# Side-chain changes in a minibinder against a SnoaL-like protein

The target was a SnoaL-like domain-containing protein from Cytophagales.

Target sequence: MKNILAIVFFSALIGCSSNSQNERTSNESSIRAVLDKQVVAWNDANINEFMKGYWKSDSILFIGSKITSGWDSTLVRYKRSYPDKAAMGKLRFEILRMDFTSSEACLVTGRYFLTREKDNPSGIFTLLFMRKNGQWVIVYDHTS

Starting binder sequence: SSDDEDDRIEREMIREIDRFFDRIRRRLAAAGDDPEEKRRIEREIMAFMRRMQREYRRNFGGNQ

Co-folded model of the target and the binder:
């Protein structure tokens, strides 16, 4: 019995390191790391660093009350909407769902919360993450 | 005016995008762990996003 249990546990330990389970856990951690870096950058009032979470391409879409297309236009929009530390406030995310459509794409649903002197805005975001050249980046952002 | 028409087109595009992703979320919930259905959904998302980019450029990107 102990030898059979030892063999089973040894095989289960090897099986627990399966490539698909490790890949999913690694991809989730990588996406969360991108979002965590964005929060750090925002809370350092560094919009340029925050923008590194987005795919640097003319093809991204940023959706709010208006549509903004492309990385450069999205940067301009953020700087225009948040011209100083008081407008930026302090950011926190709450991730609600991560729906992988493959090992290369994930639809992330969550909430953002800003703490500012004048108010505490919050809302829902939907982000499409894609793996581009080994990096997870936001290619679509809908934030209400 | 042309600004009013541009605003209307933009609102319609946002509504279309919202409806699309609402449908996608429901399909993802129904798909569970079915990898073939998930790949079909991914292809549909990519095709939709490409169409929205073309529509955006056609209506708002002609600065030439």
């Amino acid at each position: 019995m102990k030898n059979i249990l030892a063999i089973v546990f040894f095989s289960a330990l090897i099986g627990c390191s399966s490539n698909s389970q490790n890949e999913r856990t690694s991809n989730e951690s990588s996406i969360r790391a991108v979002l965590d870096k964005q929060v750090v950058a925002w809370n350092d009032a560094n919009i340029n660093e925050f923008m590194k979470g987005y795919w640097k391409s003319d093809s991204i879409l940023f959706i709010g009350s208006k549509i903004t297309s492309g990385w450069d236009s999205t940067l301009v929009r953020y700087k225009r909407s948040y011209p100083d530390k008081a407008a930026m406030g302090k950011l926190r995310f709450e991730i609600l769902r991560m729906d992988f459509t493959s090992s290369e794409a994930c639809l992330v649903t969550g909430r953002y919360f800003l703490t500012r002197e004048k108010d505490n805005p919050s809302g829902i975001f939907t982000l499409l993450f894609m793996r581009k050249n080994g990096q997870w980046v936001i290619v679509y952002d809908h934030t209400s | 005016s042309s600004d009013d028409e541009d605003d209307r087109i933009e609102r319609e595009m946002i509504r279309e995008i919202d409806r699309f992703f609402d449908r996608i979320r429901r399909r993802l919930a129904a798909a569970g762990d079915d990898p073939e259905e998930k790949r079909r959904i991914e292809r549909e998302i990519m095709a939709f996003m490409r169409r929205m980019q073309r529509e955006y450029r056609r209506n708002f990107g002609g600065n030439q």

All structures and shifts in binding described here were predicted by computer, not measured.

## Glutamine 53 to leucine

In the binder's second helix, Gln53 lay against the target's Ser59 and Leu61 and hydrogen-bonded to Ser69 and the Ser59 backbone. With leucine there, predicted recognition of the target improved, and this mutant became the current lead.

Leu53 kept only the Ser59 contact, but the binder's Glu42 and Arg57 gained hydrogen bonds to the backbone of the target's Ser102 and Asp58. Better seating of the helix may have outweighed the lost bonds.

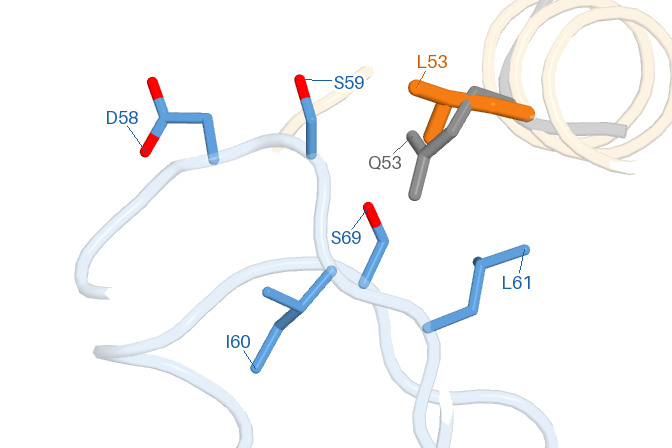
Glutamine 53 (gray) to leucine (orange), with target residues including Ser59, Leu61 and Ser69 in blue. These views use one predicted model apiece and draw its polar contacts as dashes; the description keeps to bonds found in a majority of the models.

## Glutamate 10 to phenylalanine, methionine 46 to valine

Glu10, in the first helix, rested on the target's Lys66 and Ile67, forming a salt bridge with the former and a hydrogen bond to the latter's backbone. Met46, in the second, touched the target's Met130. Introducing phenylalanine and valine sharply decreased predicted affinity.

The binder could no longer be placed reliably. Phenylalanine cannot make glutamate's polar bonds and valine is shorter than methionine, so either could have been responsible.

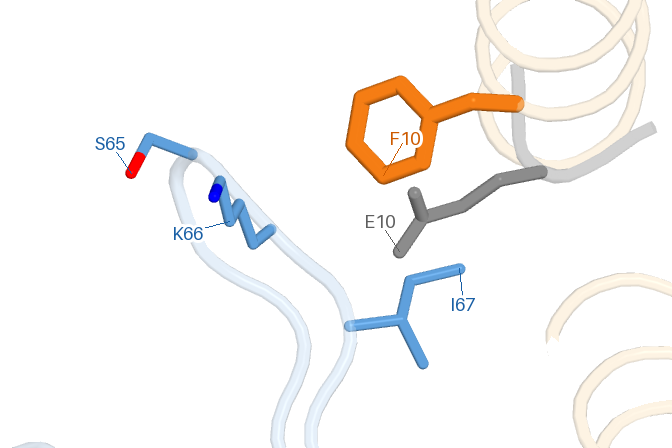
Glutamate 10 to phenylalanine, beside the target's Ser65, Lys66 and Ile67.

## Glutamate 10 to phenylalanine, phenylalanine 21 to tryptophan

The same Glu10 change was paired with one at Phe21, which sat against the target's Leu107 and Tyr140. This mutant was expected to bind far less readily than the current lead.

Again, no dependable complex emerged. The shared loss of Glu10 cast suspicion on that change, although tryptophan might also have crowded the interface.

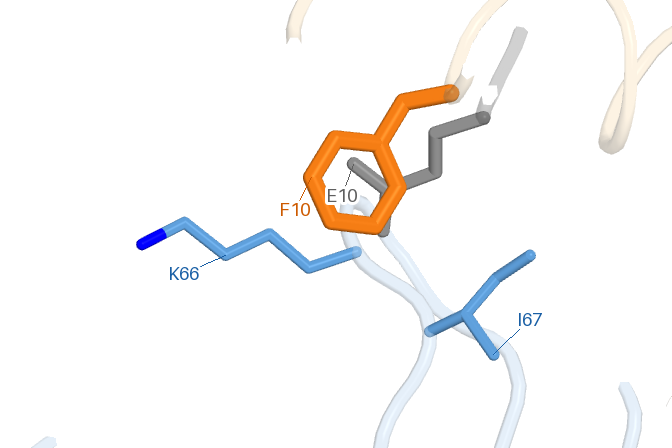
Glutamate 10 to phenylalanine, near the target's Lys66 and Ile67.

## Isoleucine 14 to glutamate, glutamate 42 to tyrosine

Ile14, in the first helix, nestled against the target's Ile63, Lys66 and Ile67. Glu42, in the second, hydrogen-bonded to the target's Thr101 and Ser102 and touched Ala105. When both changes were made, predicted recognition deteriorated badly.

Glu14 reached only Ile67, and Tyr42 touched Thr101 and Ala105 without hydrogen bonds. Placing a charge on a nonpolar patch and removing polar bonds probably both carried a cost.

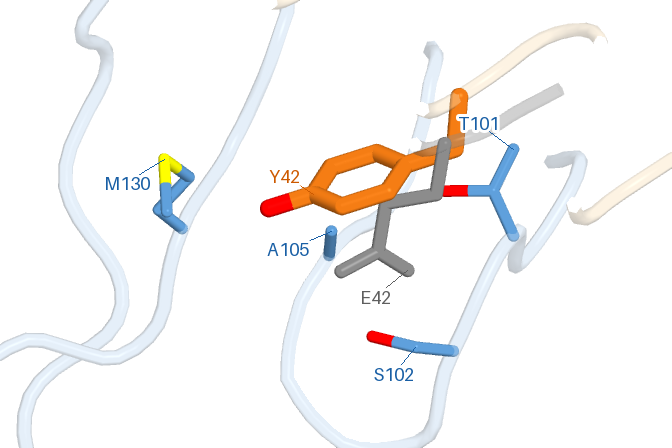
Glutamate 42 to tyrosine, among the target's Thr101, Ser102, Ala105 and Met130.

## Lysine 38 to glutamate, isoleucine 45 to alanine

In the second helix, Lys38 touched the target's Thr101 and lay near its like-charged Arg24, while Ile45 grazed the target's Thr101 and Leu128. Introducing glutamate and alanine greatly lowered computed affinity.

The binder's position became uncertain. Charge reversal might have eased repulsion from Arg24, but any benefit was apparently outweighed by other effects of the two changes.

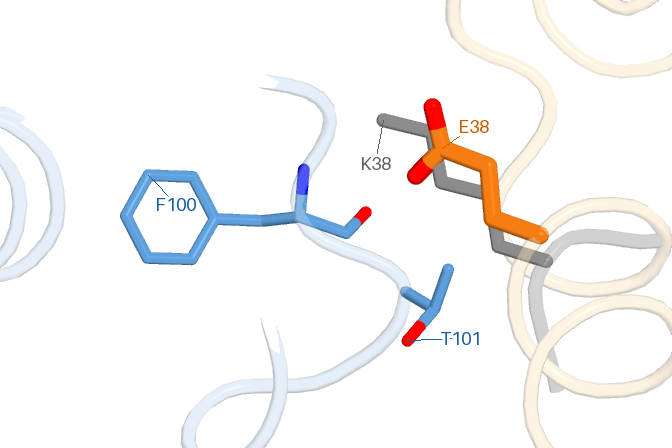
Lysine 38 to glutamate, beside the target's Phe100 and Thr101.

## Isoleucine 14 to leucine, isoleucine 41 to methionine

Ile14 contacted the target's Ile63, Lys66 and Ile67, whereas Ile41, in the second helix, only brushed the target's Thr101. Carrying leucine and methionine, the binder was predicted to bind much less readily.

Leu14 retained only Ile67, Met41 found no lasting partner, and the binder's Asp7 lost its salt bridge to the target's Lys66. Position 14 may need isoleucine's shape as well as its hydrophobicity, though that change was not isolated.

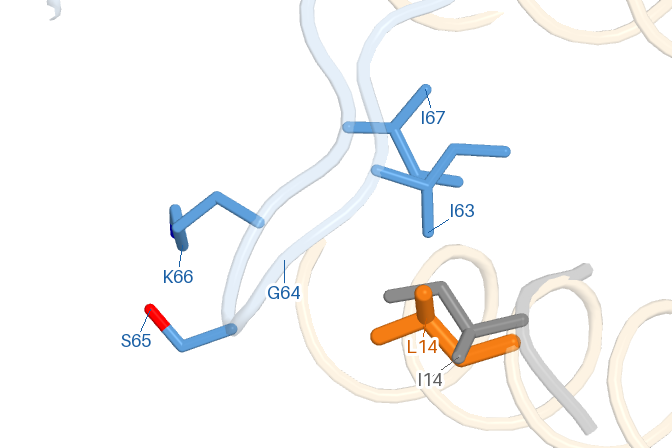
Isoleucine 14 to leucine, against the target's residues Ile63 through Ile67.

## Lysine 38 to arginine, isoleucine 45 to methionine

Lys38 still rested on the target's Thr101 near Arg24, and Ile45 skimmed the target's Thr101 and Leu128. With arginine and methionine in place, modelled recognition improved, making this the current lead.

Arg38 kept Thr101, hydrogen-bonded to the target's Phe100 backbone and no longer sat close to Arg24. Met45 extended its light contacts to the target's Leu107. Greater reach at either position could explain the gain.

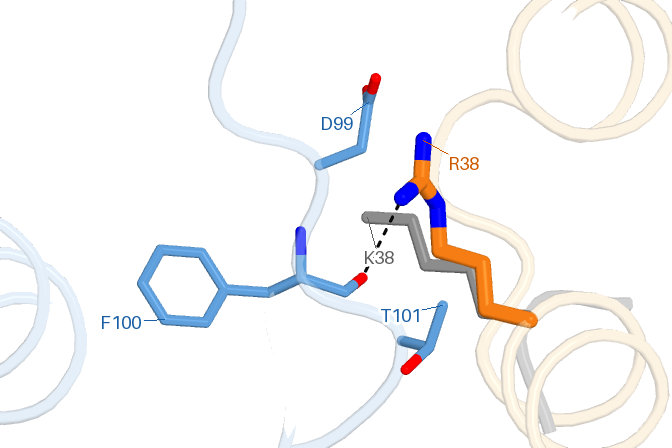
Lysine 38 to arginine, alongside the target's Asp99, Phe100 and Thr101.

## Methionine 45 to valine

The new Met45 lightly touched the target's Thr101, Leu107 and Leu128. Introducing valine alone cut predicted affinity steeply.

Val45 grazed only Leu128, and the binder's Glu42 lost its bond to the target's Ser102 backbone. Valine was probably too short to fill this space, suggesting that even light contacts can matter.

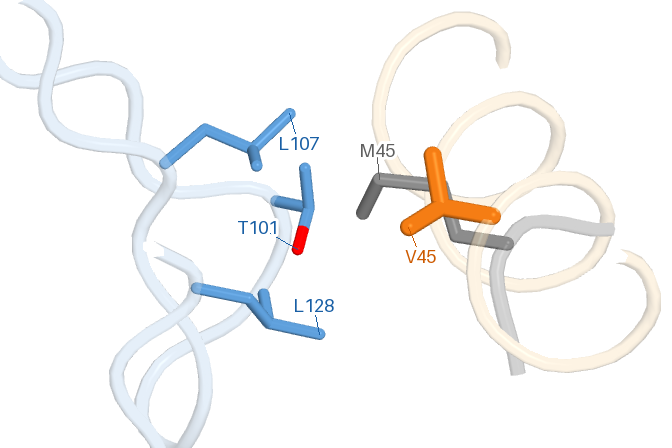
Methionine 45 to valine, facing the target's Thr101, Leu107 and Leu128.

## Glutamate 10 to tryptophan, arginine 38 to methionine

Glu10 held the target's Lys66 and Ile67, while Arg38 engaged the target's Phe100 backbone and Thr101. The doubly changed binder was expected to bind far less readily.

No trustworthy binding arrangement was found. Both changes removed charged, hydrogen-bonding groups, and their effects could not be separated.

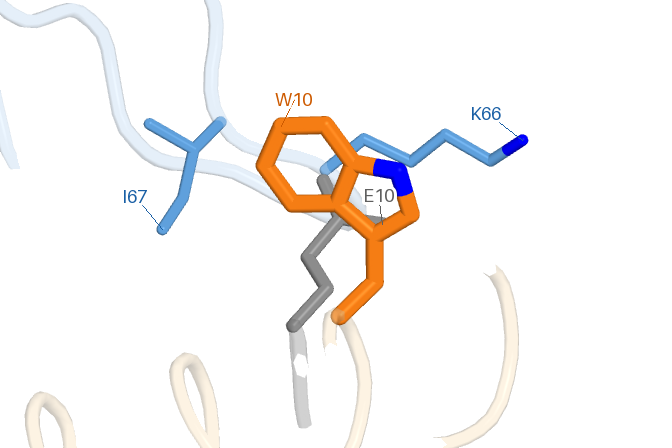
Glutamate 10 to tryptophan, next to the target's Lys66 and Ile67.

## Methionine 45 to glutamine, methionine 52 to isoleucine

In the second helix, Met45 brushed the target's Thr101, Leu107 and Leu128, and Met52 its Leu61. Once both were replaced, predicted recognition deteriorated severely.

Ile52 still grazed Leu61. Gln45 settled on Leu128 alone, and the binder's Glu42 lost hydrogen bonds to the target's Thr101 and Ser102 backbone. A polar amide among leucines was a plausible, though unisolated, cause.

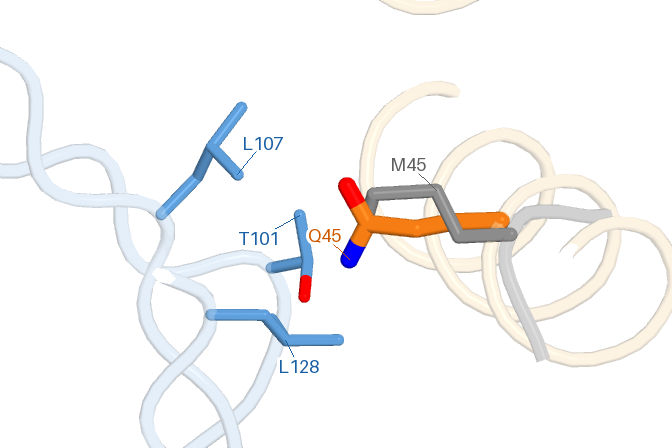
Methionine 45 to glutamine, near the target's Thr101, Leu107 and Leu128.

## Arginine 11 to glutamine, methionine 49 to isoleucine

Arg11, in the first helix, had no consistent target contact; Met49, in the second, lay on the target's Leu61 and Tyr140. Introducing glutamine and isoleucine increased predicted affinity, and the mutant became the current lead.

Gln11 hydrogen-bonded to the target's Ser65 backbone, and Ile49 kept both of methionine's partners. The added bond, isoleucine's greater rigidity, or both may have helped.

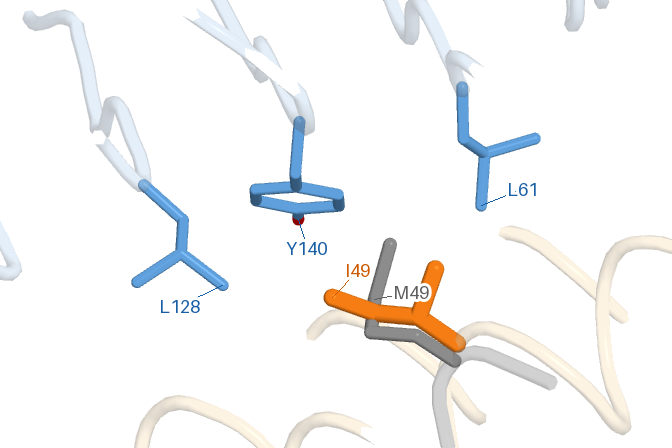
Methionine 49 to isoleucine, with the target's Leu61, Leu128 and Tyr140.

## Tyrosine 56 to histidine, asparagine 63 to glycine

Tyr56, late in the second helix, touched the target's Ile67 and Ser69 and hydrogen-bonded to the Ile67 backbone. The binder's Asn63, in its tail, had no stable partner. This mutant was predicted to bind about as readily as the current lead and was not kept.

His56 preserved the Ile67 interactions, touched the target's Thr68 and hydrogen-bonded to Ser69, apparently standing in adequately for tyrosine. Gly63 remained unengaged.

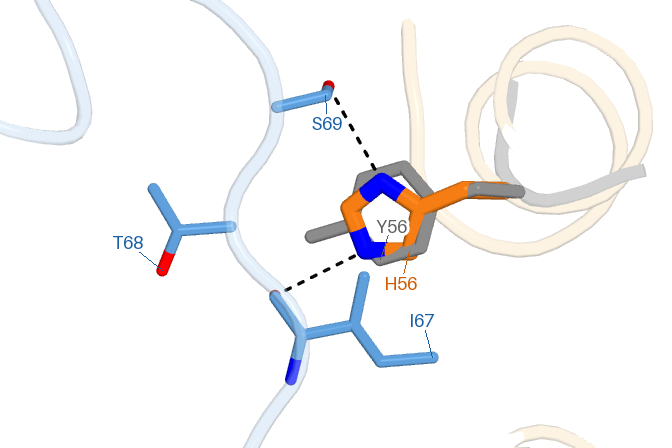
Tyrosine 56 to histidine, beside the target's Ile67, Thr68 and Ser69.

## Isoleucine 17 to phenylalanine

Ile17, in the first helix, leaned on the target's Ile63 and Tyr140. With phenylalanine, computed recognition continued essentially unaltered, so isoleucine stayed.

The ring kept both contacts and added the target's Leu61. The site seemed to accept extra nonpolar bulk without rewarding it.

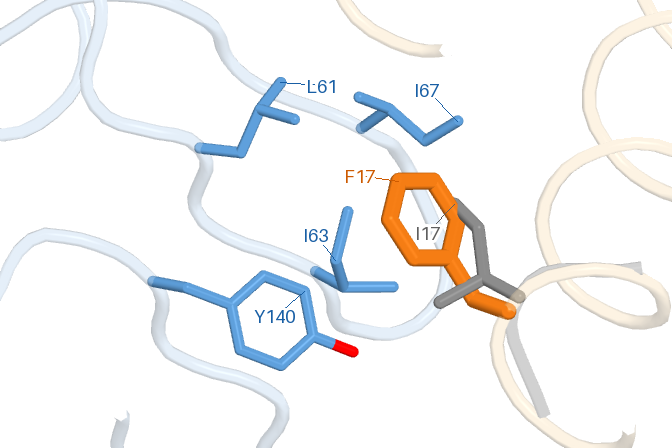
Isoleucine 17 to phenylalanine, among the target's Leu61, Ile63, Ile67 and Tyr140.

## Arginine 39 to lysine

Arg39, in the second helix, rested against the target's Ser102. Introducing lysine left predicted affinity about the same, and the current lead stood.

Lys39 merely skimmed the target's Thr101, suggesting that arginine's contact contributed little.

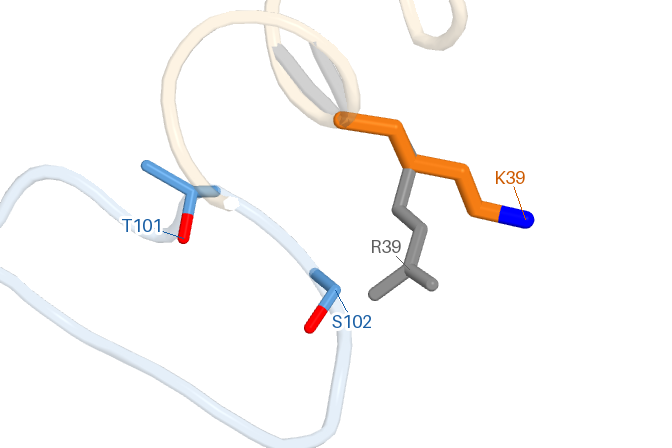
Arginine 39 to lysine, near the target's Thr101 and Ser102.

## Aspartate 18 to threonine, tyrosine 56 to leucine

Asp18, in the first helix, hydrogen-bonded to the target's His142, and Tyr56 engaged the target's Ile67 and Ser69. Bearing both changes, the binder was expected to bind much as before, and neither was retained.

Thr18 only brushed His142, Leu56 kept just nonpolar contact with Ile67, and the binder's Arg57 lost its bond to the target's Asp58. These hydrogen bonds appeared dispensable, perhaps because water could replace them.

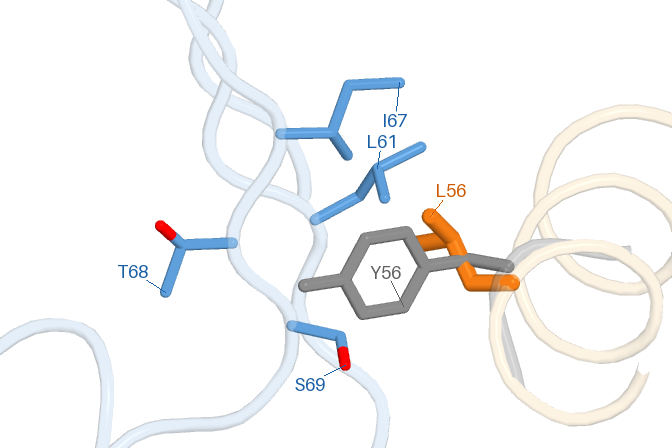
Tyrosine 56 to leucine, with the target's Leu61, Ile67, Thr68 and Ser69.

## Glutamine 64 to asparagine

Gln64, the binder's terminal residue, grazed the target's Ser73. When it was shortened to asparagine, predicted recognition hardly moved, and glutamine remained.

Asn64 brushed the target's Ser69 and Ser73, contacts probably too fleeting to matter.

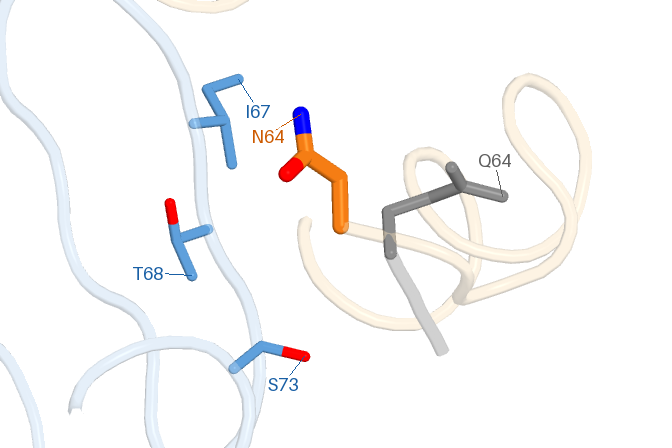
Glutamine 64 to asparagine, near the target's Ile67, Thr68 and Ser73.

## Methionine 13 to phenylalanine

Met13, in the first helix, lay against the target's Ile67. Introducing phenylalanine decreased predicted affinity, so the change was dropped.

Phe13 still touched Ile67, but the binder's Tyr56 lost contact with the target's Ser69. The rigid ring may have disturbed nearby packing, though the contacts did not fully explain the decline.

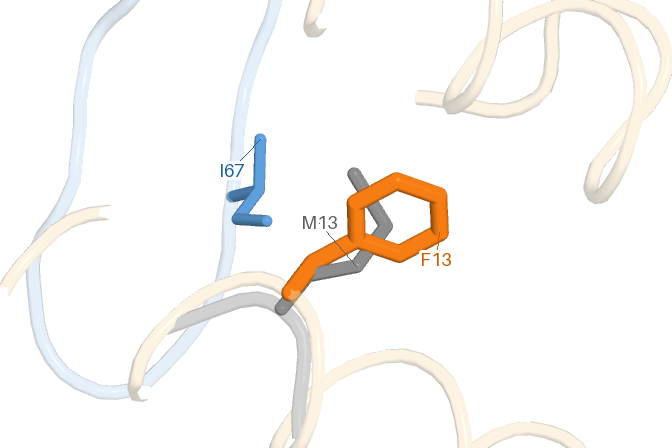
Methionine 13 to phenylalanine, against the target's Ile67.

## The overall best design

The best design combined glutamine 53 to leucine, lysine 38 to arginine, isoleucine 45 to methionine, arginine 11 to glutamine and methionine 49 to isoleucine. It was predicted to bind far better than the starting binder, through a confidently modelled interface.

Final binder sequence: SSDDEDDRIEQEMIREIDRFFDRIRRRLAAAGDDPEERRRIEREMMAFIRRMLREYRRNFGGNQ

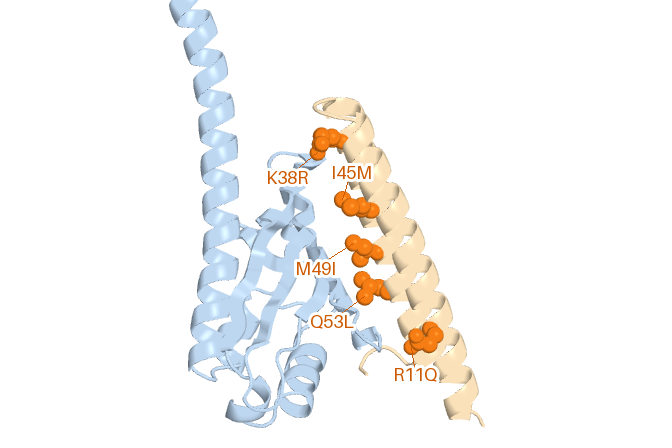
The final complex, with the target pale blue, the binder pale orange and the changed side chains as orange spheres.

## What this target wants from a binder

The predictions favored nonpolar side chains across the target's strands: binder Met13 and Ile14 at Ile67, Ile17 and Phe21 at Tyr140, Met45 at Leu107, Met46 at Met130, and Ile49 and Leu53 at Leu61. They favored polar groups on either side: binder Asp7 and Glu10 at the target's Lys66, Gln11 at its Ser65 backbone, Arg38 at its Phe100 backbone, and Glu42 at its Thr101 and Ser102.

Single changes supported leucine at binder position 53 and argued against valine at 45 and phenylalanine at 13. Paired changes, less conclusively, argued against aromatics at 10, replacing Ile14 or Glu42, glutamate or methionine at 38, and alanine or glutamine at 45. Binder positions 17, 18, 39, 56, 63 and 64 tolerated the alternatives tried, with no predicted gain.